The target was a pentapeptide repeat-containing protein from Alphaproteobacteria.

Target sequence: MTTNEMDRILQQHGEWLHSGNGGARAILIDADLRGLDLRAADLRNADLRGANLSDTDLSSANLSGANLSQANLYGSNLESALLTEADLSEADLRRANLSGTDLSHVEAWRANLKGSRVDPADLHTLLGCEMP

Starting minibinder sequence: SLSDLSEEEIEEVLEELMEIFEKYAGKLAEYVDEIADEMADIAKKYKVGKEHMRILMYKALNRAERKKGVKFDPKDVDKVVALALKKIAEAESD

Modelled complex:
Amino acid sequence: MTTNEMDRILQQHGEWLHSGNGGARAILIDADLRGLDLRAADLRNADLRGANLSDTDLSSANLSGANLSQANLYGSNLESALLTEADLSEADLRRANLSGTDLSHVEAWRANLKGSRVDPADLHTLLGCEMP
Amino acid sequence: SLSDLSEEEIEEVLEELMEIFEKYAGKLAEYVDEIADEMADIAKKYKVGKEHMRILMYKALNRAERKKGVKFDPKDVDKVVALALKKIAEAESD
Repeated sequence: MTTNEMDRILQQHGEWLHSGNGGARAILIDADLRGLDLRAADLRNADLRGANLSDTDLSSANLSGANLSQANLYGSNLESALLTEADLSEADLRRANLSGTDLSHVEAWRANLKGSRVDPADLHTLLGCEMP
Repeated sequence: SLSDLSEEEIEEVLEELMEIFEKYAGKLAEYVDEIADEMADIAKKYKVGKEHMRILMYKALNRAERKKGVKFDPKDVDKVVALALKKIAEAESD
């Protein structure tokens, strides 16, 4: 996916978040998003199932309520991102930076966290997840 | 900003929202207004603000699709959510 295509999707998504009746929610199922700059992007409730976000900078992004199930987040930077109520089930988070990330009420069943940076307080949330 | 709900209240909201998605599986487009009314009633019952309710509606959708193997048309879901949020906003301004 090109930067221009992603910019259009994000513009439409922001309009959807703001007006509720305009724009369009970001639907990025299985999208290749590698190499894009997504720092501070507003991706609330985006559908990112199976998306390839490996080595992507998502620092400070708002991913609250986003569906990231089965997404490839290998080596991604999620520092200070908001993931409240997000679905990370079966996501590949190996070597991801989750420092300062808001992981309140995430779904993380079978997420792969090997080698990731996670604040110790968040381990309870991530380790307690069950298949809903 | 997000509502000040306990973990138990969040789970109760999610269960009720999932029940709505399951009840109307395959027929969301036919019952948009009724579904939006039911969702707005849940927001009123638990005093959930518009922003947090948007997040919870999609979280409930994701859970329903994964747990029950049901697939919903995203355009139909988005129509229901938009109308529900409009009803929630109108109630908040009252």

All structures and binding effects described here were computed, not measured.

The first candidate, L56P/N62F, lowered predicted affinity. On binder helix 3, Leu56 had rested against target Glu85, and Asn62 had hydrogen-bonded to target Asn67. The candidate could not be placed reliably on the target. Proline tends to disrupt helices and phenylalanine lacks the amide needed for that bond, so either change could have been responsible.

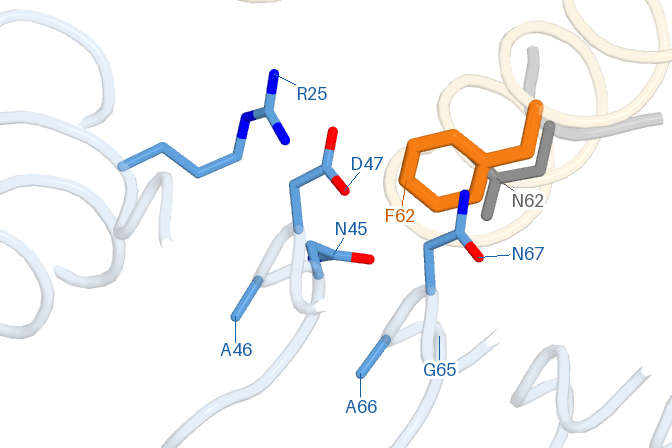
N62F near target Asn45, Gly65 and Asn67, with the old side chain in gray, the new one in orange and target residues in blue. Throughout, dashed lines are the polar contacts of just the one model drawn; only those that persist from model to model count as bonds in the text.

L2P/E51I/D78L was computed to be strongly unfavorable. Binder Leu2, in the N-terminal loop, had touched target Thr84, while Glu51 (helix 3) and Asp78 (helix 4) had formed salt bridges with target Arg44 and Arg25, respectively. The binding mode became uncertain, plausibly because hydrophobic side chains cannot pair with these arginine charges.

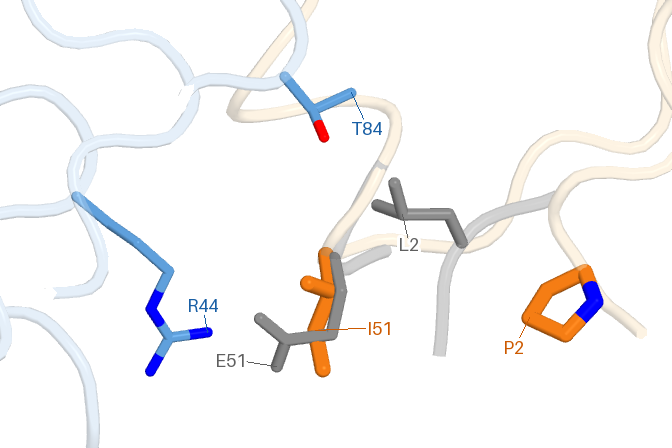
E51I and L2P beside target Arg44 and Thr84, with the candidate overlaid on the baseline pose.

Predicted affinity fell sharply with R54K/Y58K, both on helix 3. Binder Arg54 had lain against target Trp16, Leu17 and Asn45 and hydrogen-bonded to the Leu17 backbone. Binder Tyr58 had packed against target Trp16, Arg25 and Asn45. No dependable complex emerged, perhaps because lysine at 58 removed a broad ring and brought positive charge toward target Arg25.

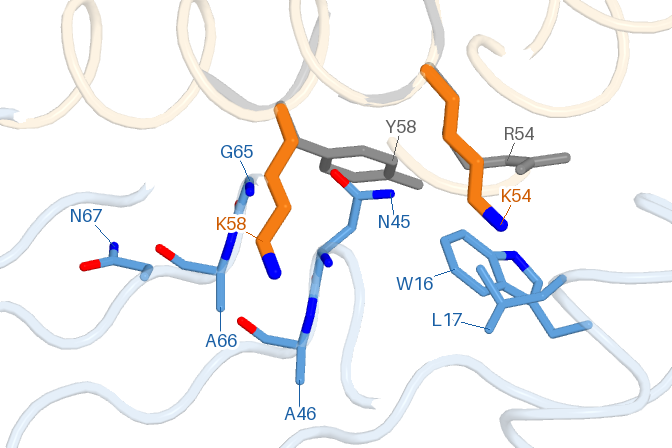
Y58K and R54K near target Trp16, Leu17 and Asn45, with the candidate overlaid on the baseline pose.

The predicted effect of E65L, on helix 3, was neutral. Binder Glu65 had formed a salt bridge with target Arg49, which leucine only grazed. Elsewhere, binder Lys59 gained a salt bridge to target Glu107 and binder Arg66 a hydrogen bond to target Ser89. The original pair therefore appeared dispensable, and the baseline was kept.

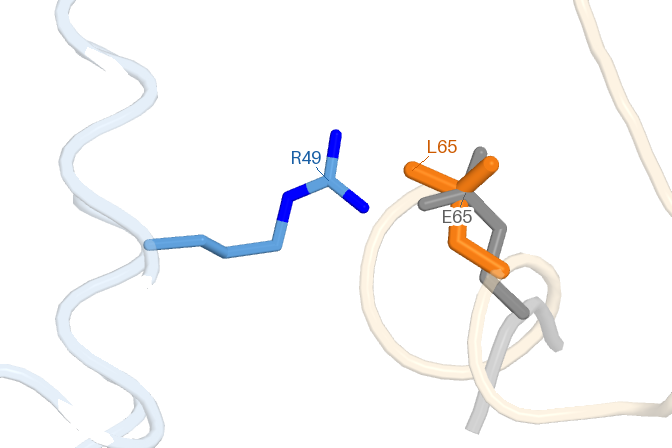
E65L beside target Arg49.

H52K/K67L, also on helix 3, left predicted affinity about the same. At binder position 52, a hydrogen bond to target Glu85 became a salt bridge, while Leu67 lost the lysine's contact with target Pro132. Binder Ile10 and Arg63 also lost packing against target His105 and Glu107, respectively. Gains and losses may have canceled, and neither change was adopted.

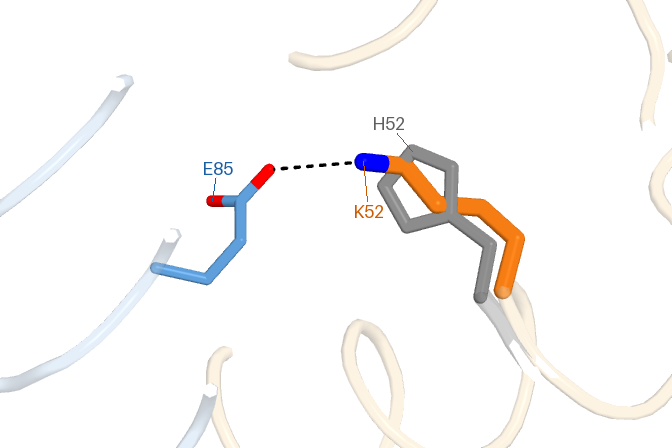
H52K beside target Glu85.

For R54L/R66L, the predicted effect was strongly negative. Binder Arg66, late in helix 3, had formed salt bridges with target Asp87 and Glu107 and touched Ser89. Leucine could reproduce neither those charge pairs nor the hydrogen bond from binder Arg54 to the target backbone. The complex was left unresolved, as was each change's share of the loss.

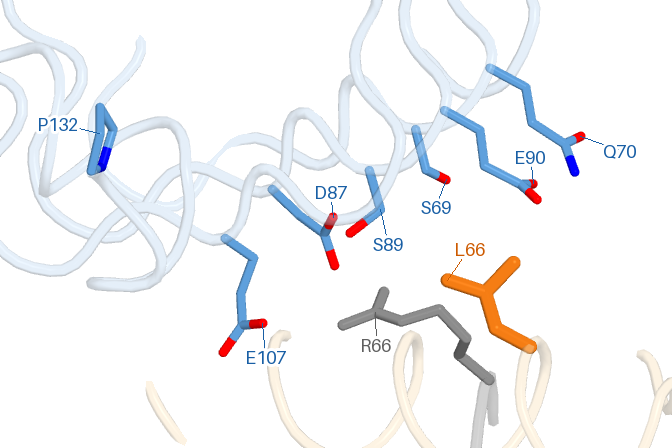
R66L near target Asp87, Ser89 and Glu107.

I55A/Y58K/N62Y caused a large fall in predicted affinity, and no trustworthy orientation was found. Along one face of helix 3, it shortened the binder side chain touching target Glu85, removed the ring next to target Trp16 and replaced the amide bonded to target Asn67. Y58K had again accompanied a large loss, though again with other changes.

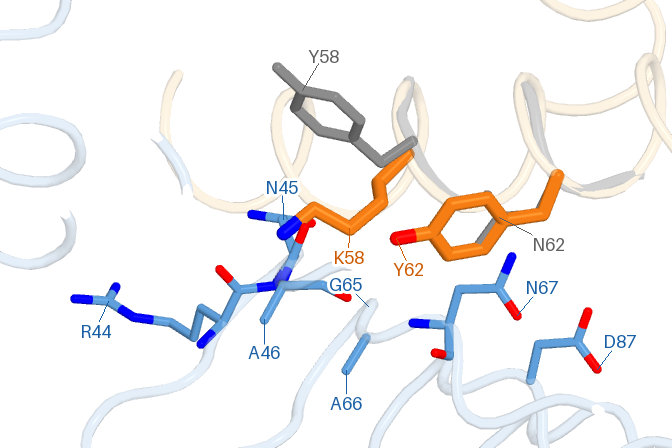
Y58K and N62Y near target Asn45, Gly65 and Asn67, with the candidate overlaid on the baseline pose.

R54M/D78E was computed to be unfavorable, with an uncertain placement on the target. Methionine at binder position 54 could not make arginine's hydrogen bond to the target Leu17 backbone. Glutamate at 78 kept the charge facing target Arg25 but lengthened the side chain, which may have altered the pairing geometry.

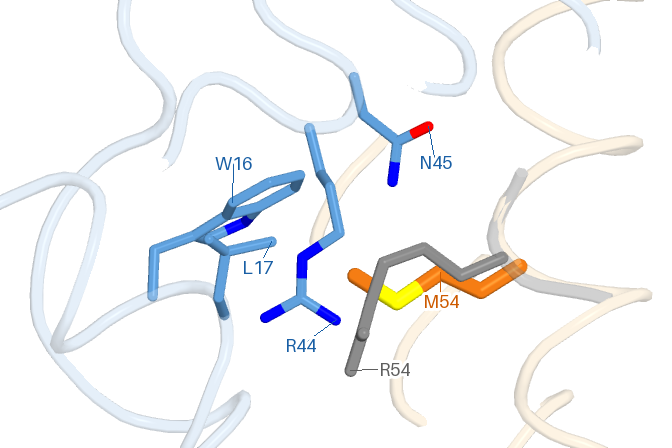
R54M near target Trp16, Leu17, Arg44 and Asn45.

Predicted affinity held steady with I55T, which was not retained. Threonine on binder helix 3 sat against target Glu85 as isoleucine had, suggesting that a smaller, more polar branched side chain sufficed there.

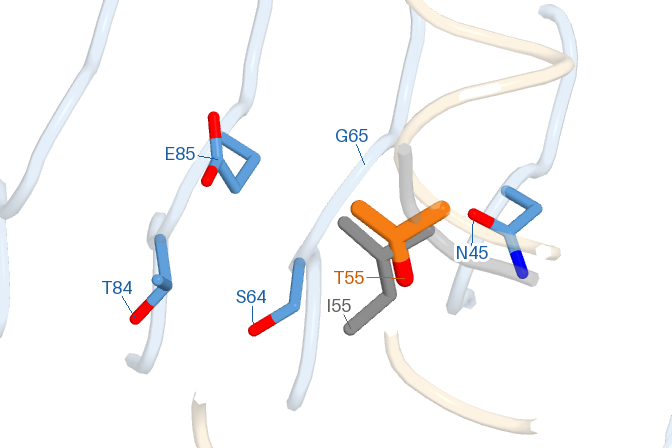
I55T near target Ser64, Thr84 and Glu85.

With I10R, predicted affinity rose. Binder Ile10, on helix 1, had packed against target His105. Arginine preserved that contact and added a salt bridge to target Glu85, probably because it combines a long aliphatic stem with a charged tip. Binder Glu7 also gained a hydrogen bond to target His105, and binder Lys59 gained a hydrogen bond to the target Glu85 backbone and a salt bridge to Glu107. This candidate became the baseline.

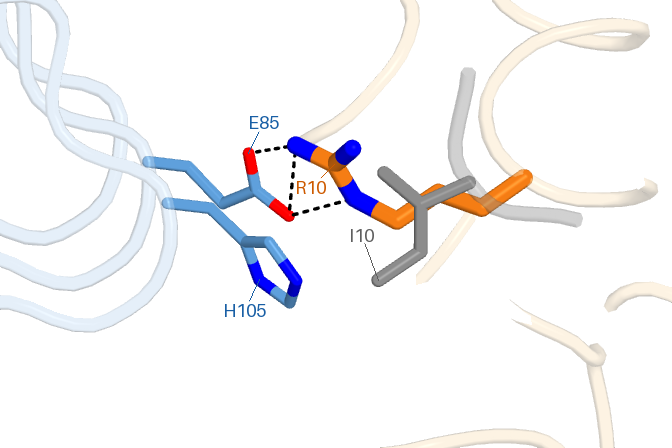
I10R beside target Glu85 and His105.

I55Y/R66Y was computed to be neutral and was set aside. Binder Tyr55 lay against target Asn45, Ser64 and Gly65 instead of Glu85. Binder Tyr66 gave up the salt bridges to target Asp87 and Glu107, but hydrogen-bonded to Glu90 and packed against Trp109 and Pro132. Binder Arg54 lost contact with target Trp16. The new ring contacts may have offset these losses.

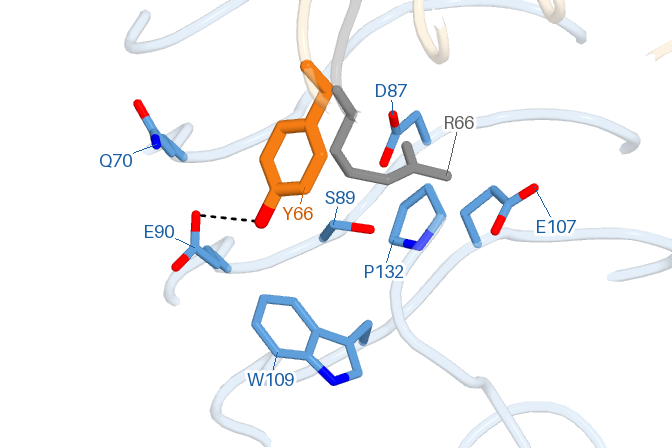
R66Y near target Asp87, Glu90, Glu107, Trp109 and Pro132.

E7D, on helix 1, had no appreciable predicted effect and was not kept. Binder Glu7 had touched and hydrogen-bonded to target His105, whereas the shorter aspartate scarcely reached it. That bond apparently contributed little.

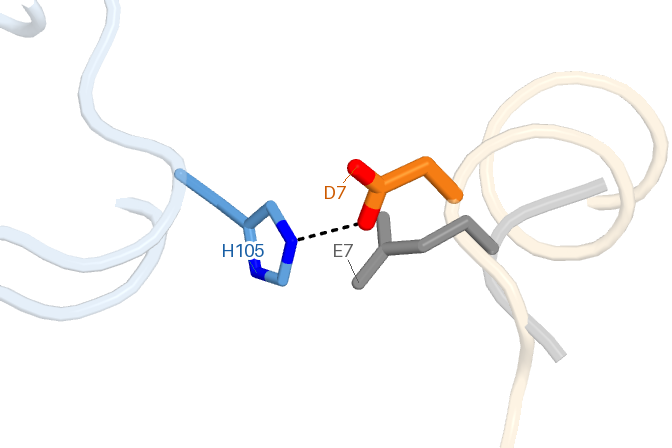
E7D beside target His105.

The predicted effect of R54Q/K59S was positive. In the baseline, binder Arg54 had packed against target Trp16 and Asn45 but lay close to the like-charged Arg44. Glutamine removed that charge and only brushed the surface. Binder Lys59, on the same helix, had formed salt bridges with target Glu85 and Glu107 and hydrogen bonds to the target backbone, whereas serine hydrogen-bonded to Glu85.

Binder Ile55 and Leu56 gained packing against target Ser64 and Glu85, respectively, and binder Asn62 bonded to the target Gly65 backbone, although binder Arg63 lost its salt bridge to target Glu107. Reduced repulsion and a better seating of helix 3 may have outweighed the lost charge pairs. Neither change was tested alone, and both entered the baseline.

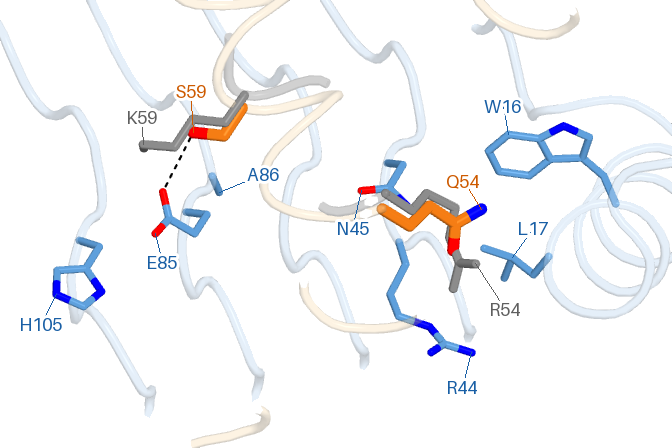
K59S and R54Q near target Trp16, Arg44, Asn45, Glu85 and His105.

Q54K/N62Y sharply reduced predicted affinity. Binder Lys54 touched target Trp16. Binder Tyr62 lost the bond to the target Gly65 backbone, but hydrogen-bonded to Arg25 and the Asn45 backbone and packed against Asp47, Ala66 and Asn67. Binder Glu51 lost its salt bridge to target Arg44, binder Ser59 shifted its bond to the target Glu85 backbone, and binder Glu65 approached the like-charged target Asp47. The bulky ring may have displaced the helix, and lysine also restored positive charge at 54.

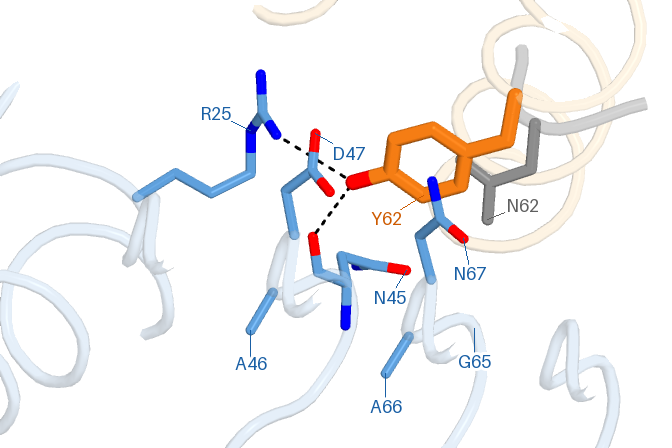
N62Y near target Arg25, Asn45, Asp47, Gly65 and Asn67.

Predicted affinity fell with R10N/Q54V. Binder Asn10 offered target Glu85 a hydrogen bond in place of a salt bridge and no longer touched His105, while binder Val54 only skimmed target Asn45. New interactions of binder Arg63 with target Glu85 and binder Arg66 with target Ser89 did not compensate. The result agreed with the earlier predicted benefit of Arg10, although valine may have contributed.

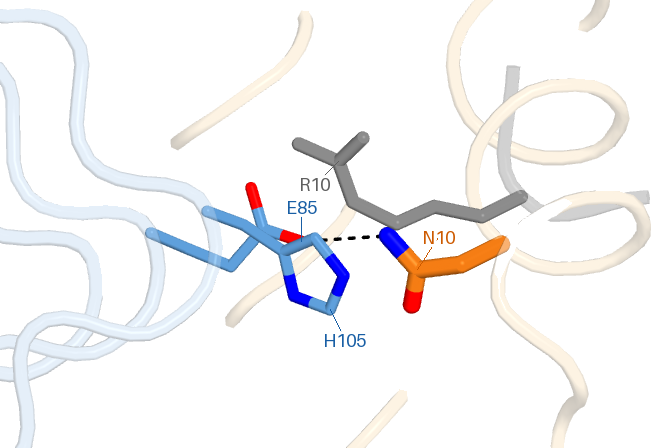
R10N beside target Glu85 and His105.

Q54N/D78M was computed to be highly unfavorable and gave no well-defined complex. Binder Gln54 had made little contact, so the likelier cause was the loss of the salt bridge from binder Asp78 to target Arg25, which uncharged methionine could not form.

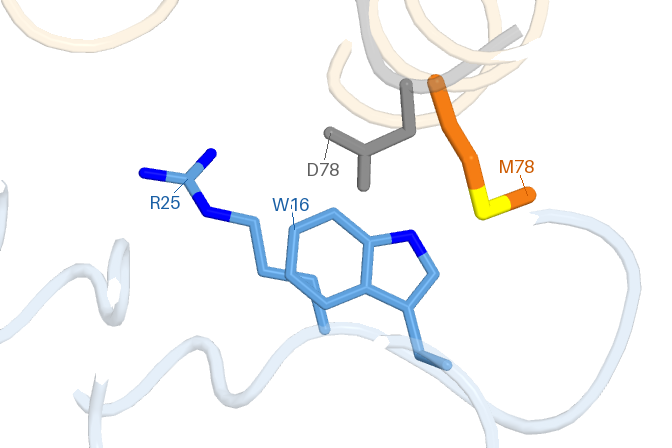
D78M near target Trp16 and Arg25.

The predicted effect of Y58K/D78S was strongly negative, and the binder's position was again unclear. Binder Tyr58 and Asp78 had both contacted target Arg25. Removing the ring and the acid while adding a positive charge probably left that arginine without a suitable partner.

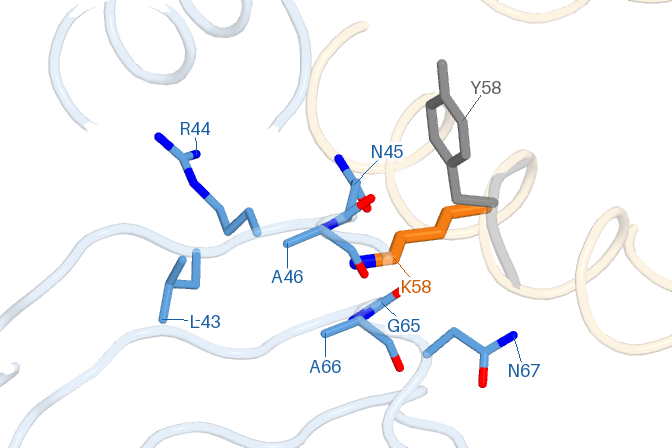
Y58K near target Arg44, Asn45 and Asn67, with the candidate overlaid on the baseline pose.

E65R/P74S/A82N raised predicted affinity. Binder position 65 exchanged its salt bridge with target Arg49 for one with Asp47, while packing against Arg49 despite their like charges. On helix 4, binder Ser74 remained as distant from real contact with target Arg25 and Ile27 as proline had been, only grazing them. Binder Asn82 kept alanine's contact with target Gly20, and its amide added a hydrogen bond to Trp16. Binder Arg10 also gained a hydrogen bond to target His105. The new polar contacts offered a plausible explanation, but no change was isolated, and all three joined the baseline.

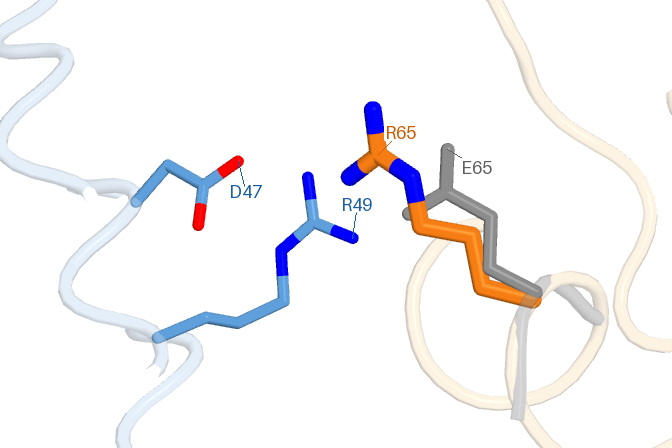
E65R beside target Asp47 and Arg49.

Retested on this baseline, E7D left predicted affinity essentially unchanged and was not adopted. Aspartate again lost binder Glu7's hydrogen bond to target His105 and made only glancing contact.

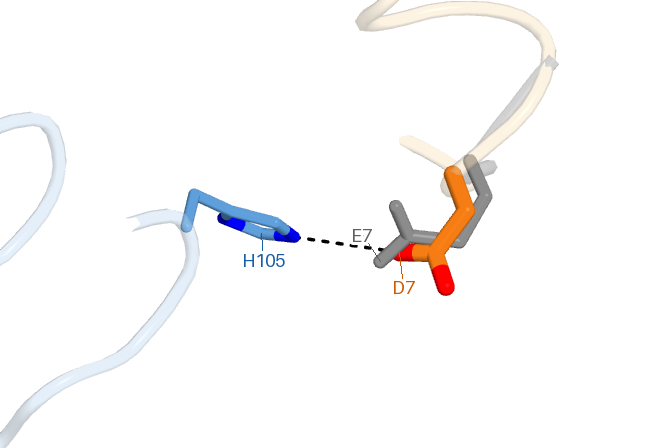
E7D next to target His105.

The best design overall carried I10R/R54Q/K59S/E65R/P74S/A82N. Its predicted affinity was far higher than that of the starting design, and its interface was modelled with confidence.

Final sequence: SLSDLSEEEREEVLEELMEIFEKYAGKLAEYVDEIADEMADIAKKYKVGKEHMQILMYSALNRARRKKGVKFDSKDVDKVVNLALKKIAEAESD

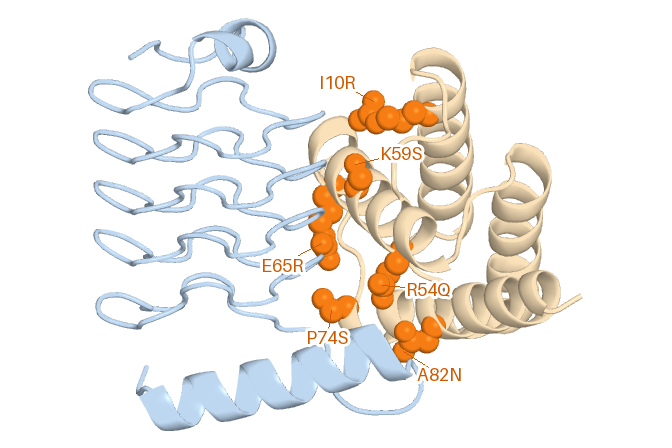
The whole final complex, with the target in pale blue, the binder in pale orange and side chains that differ from the start as orange spheres.

The predictions favored a largely polar interface built on binder helix 3 and supported by helices 1 and 4. The best-supported gain was a long, positive side chain at binder position 10, reaching target Glu85 and His105. Tyrosine at 58 and aspartate at 78 appeared to anchor the patch around target Trp16 and Arg25, and a small amide at 62 suited target Gly65 and Asn67. Every replacement at 58, 62 or 78 accompanied a predicted loss, though always alongside other changes.

In combination, the predictions also favored glutamine at binder position 54 with serine at 59, and arginine at 65 with serine at 74 and asparagine at 82. Arginine at 66 matched target Asp87, although tyrosine was tolerated there together with Tyr55, and positions 7 and 55 were permissive. The results argued against lysine at 58, aromatic bulk at 62, loss of aspartate at 78 and, more tentatively, proline at 56 within the binding helix.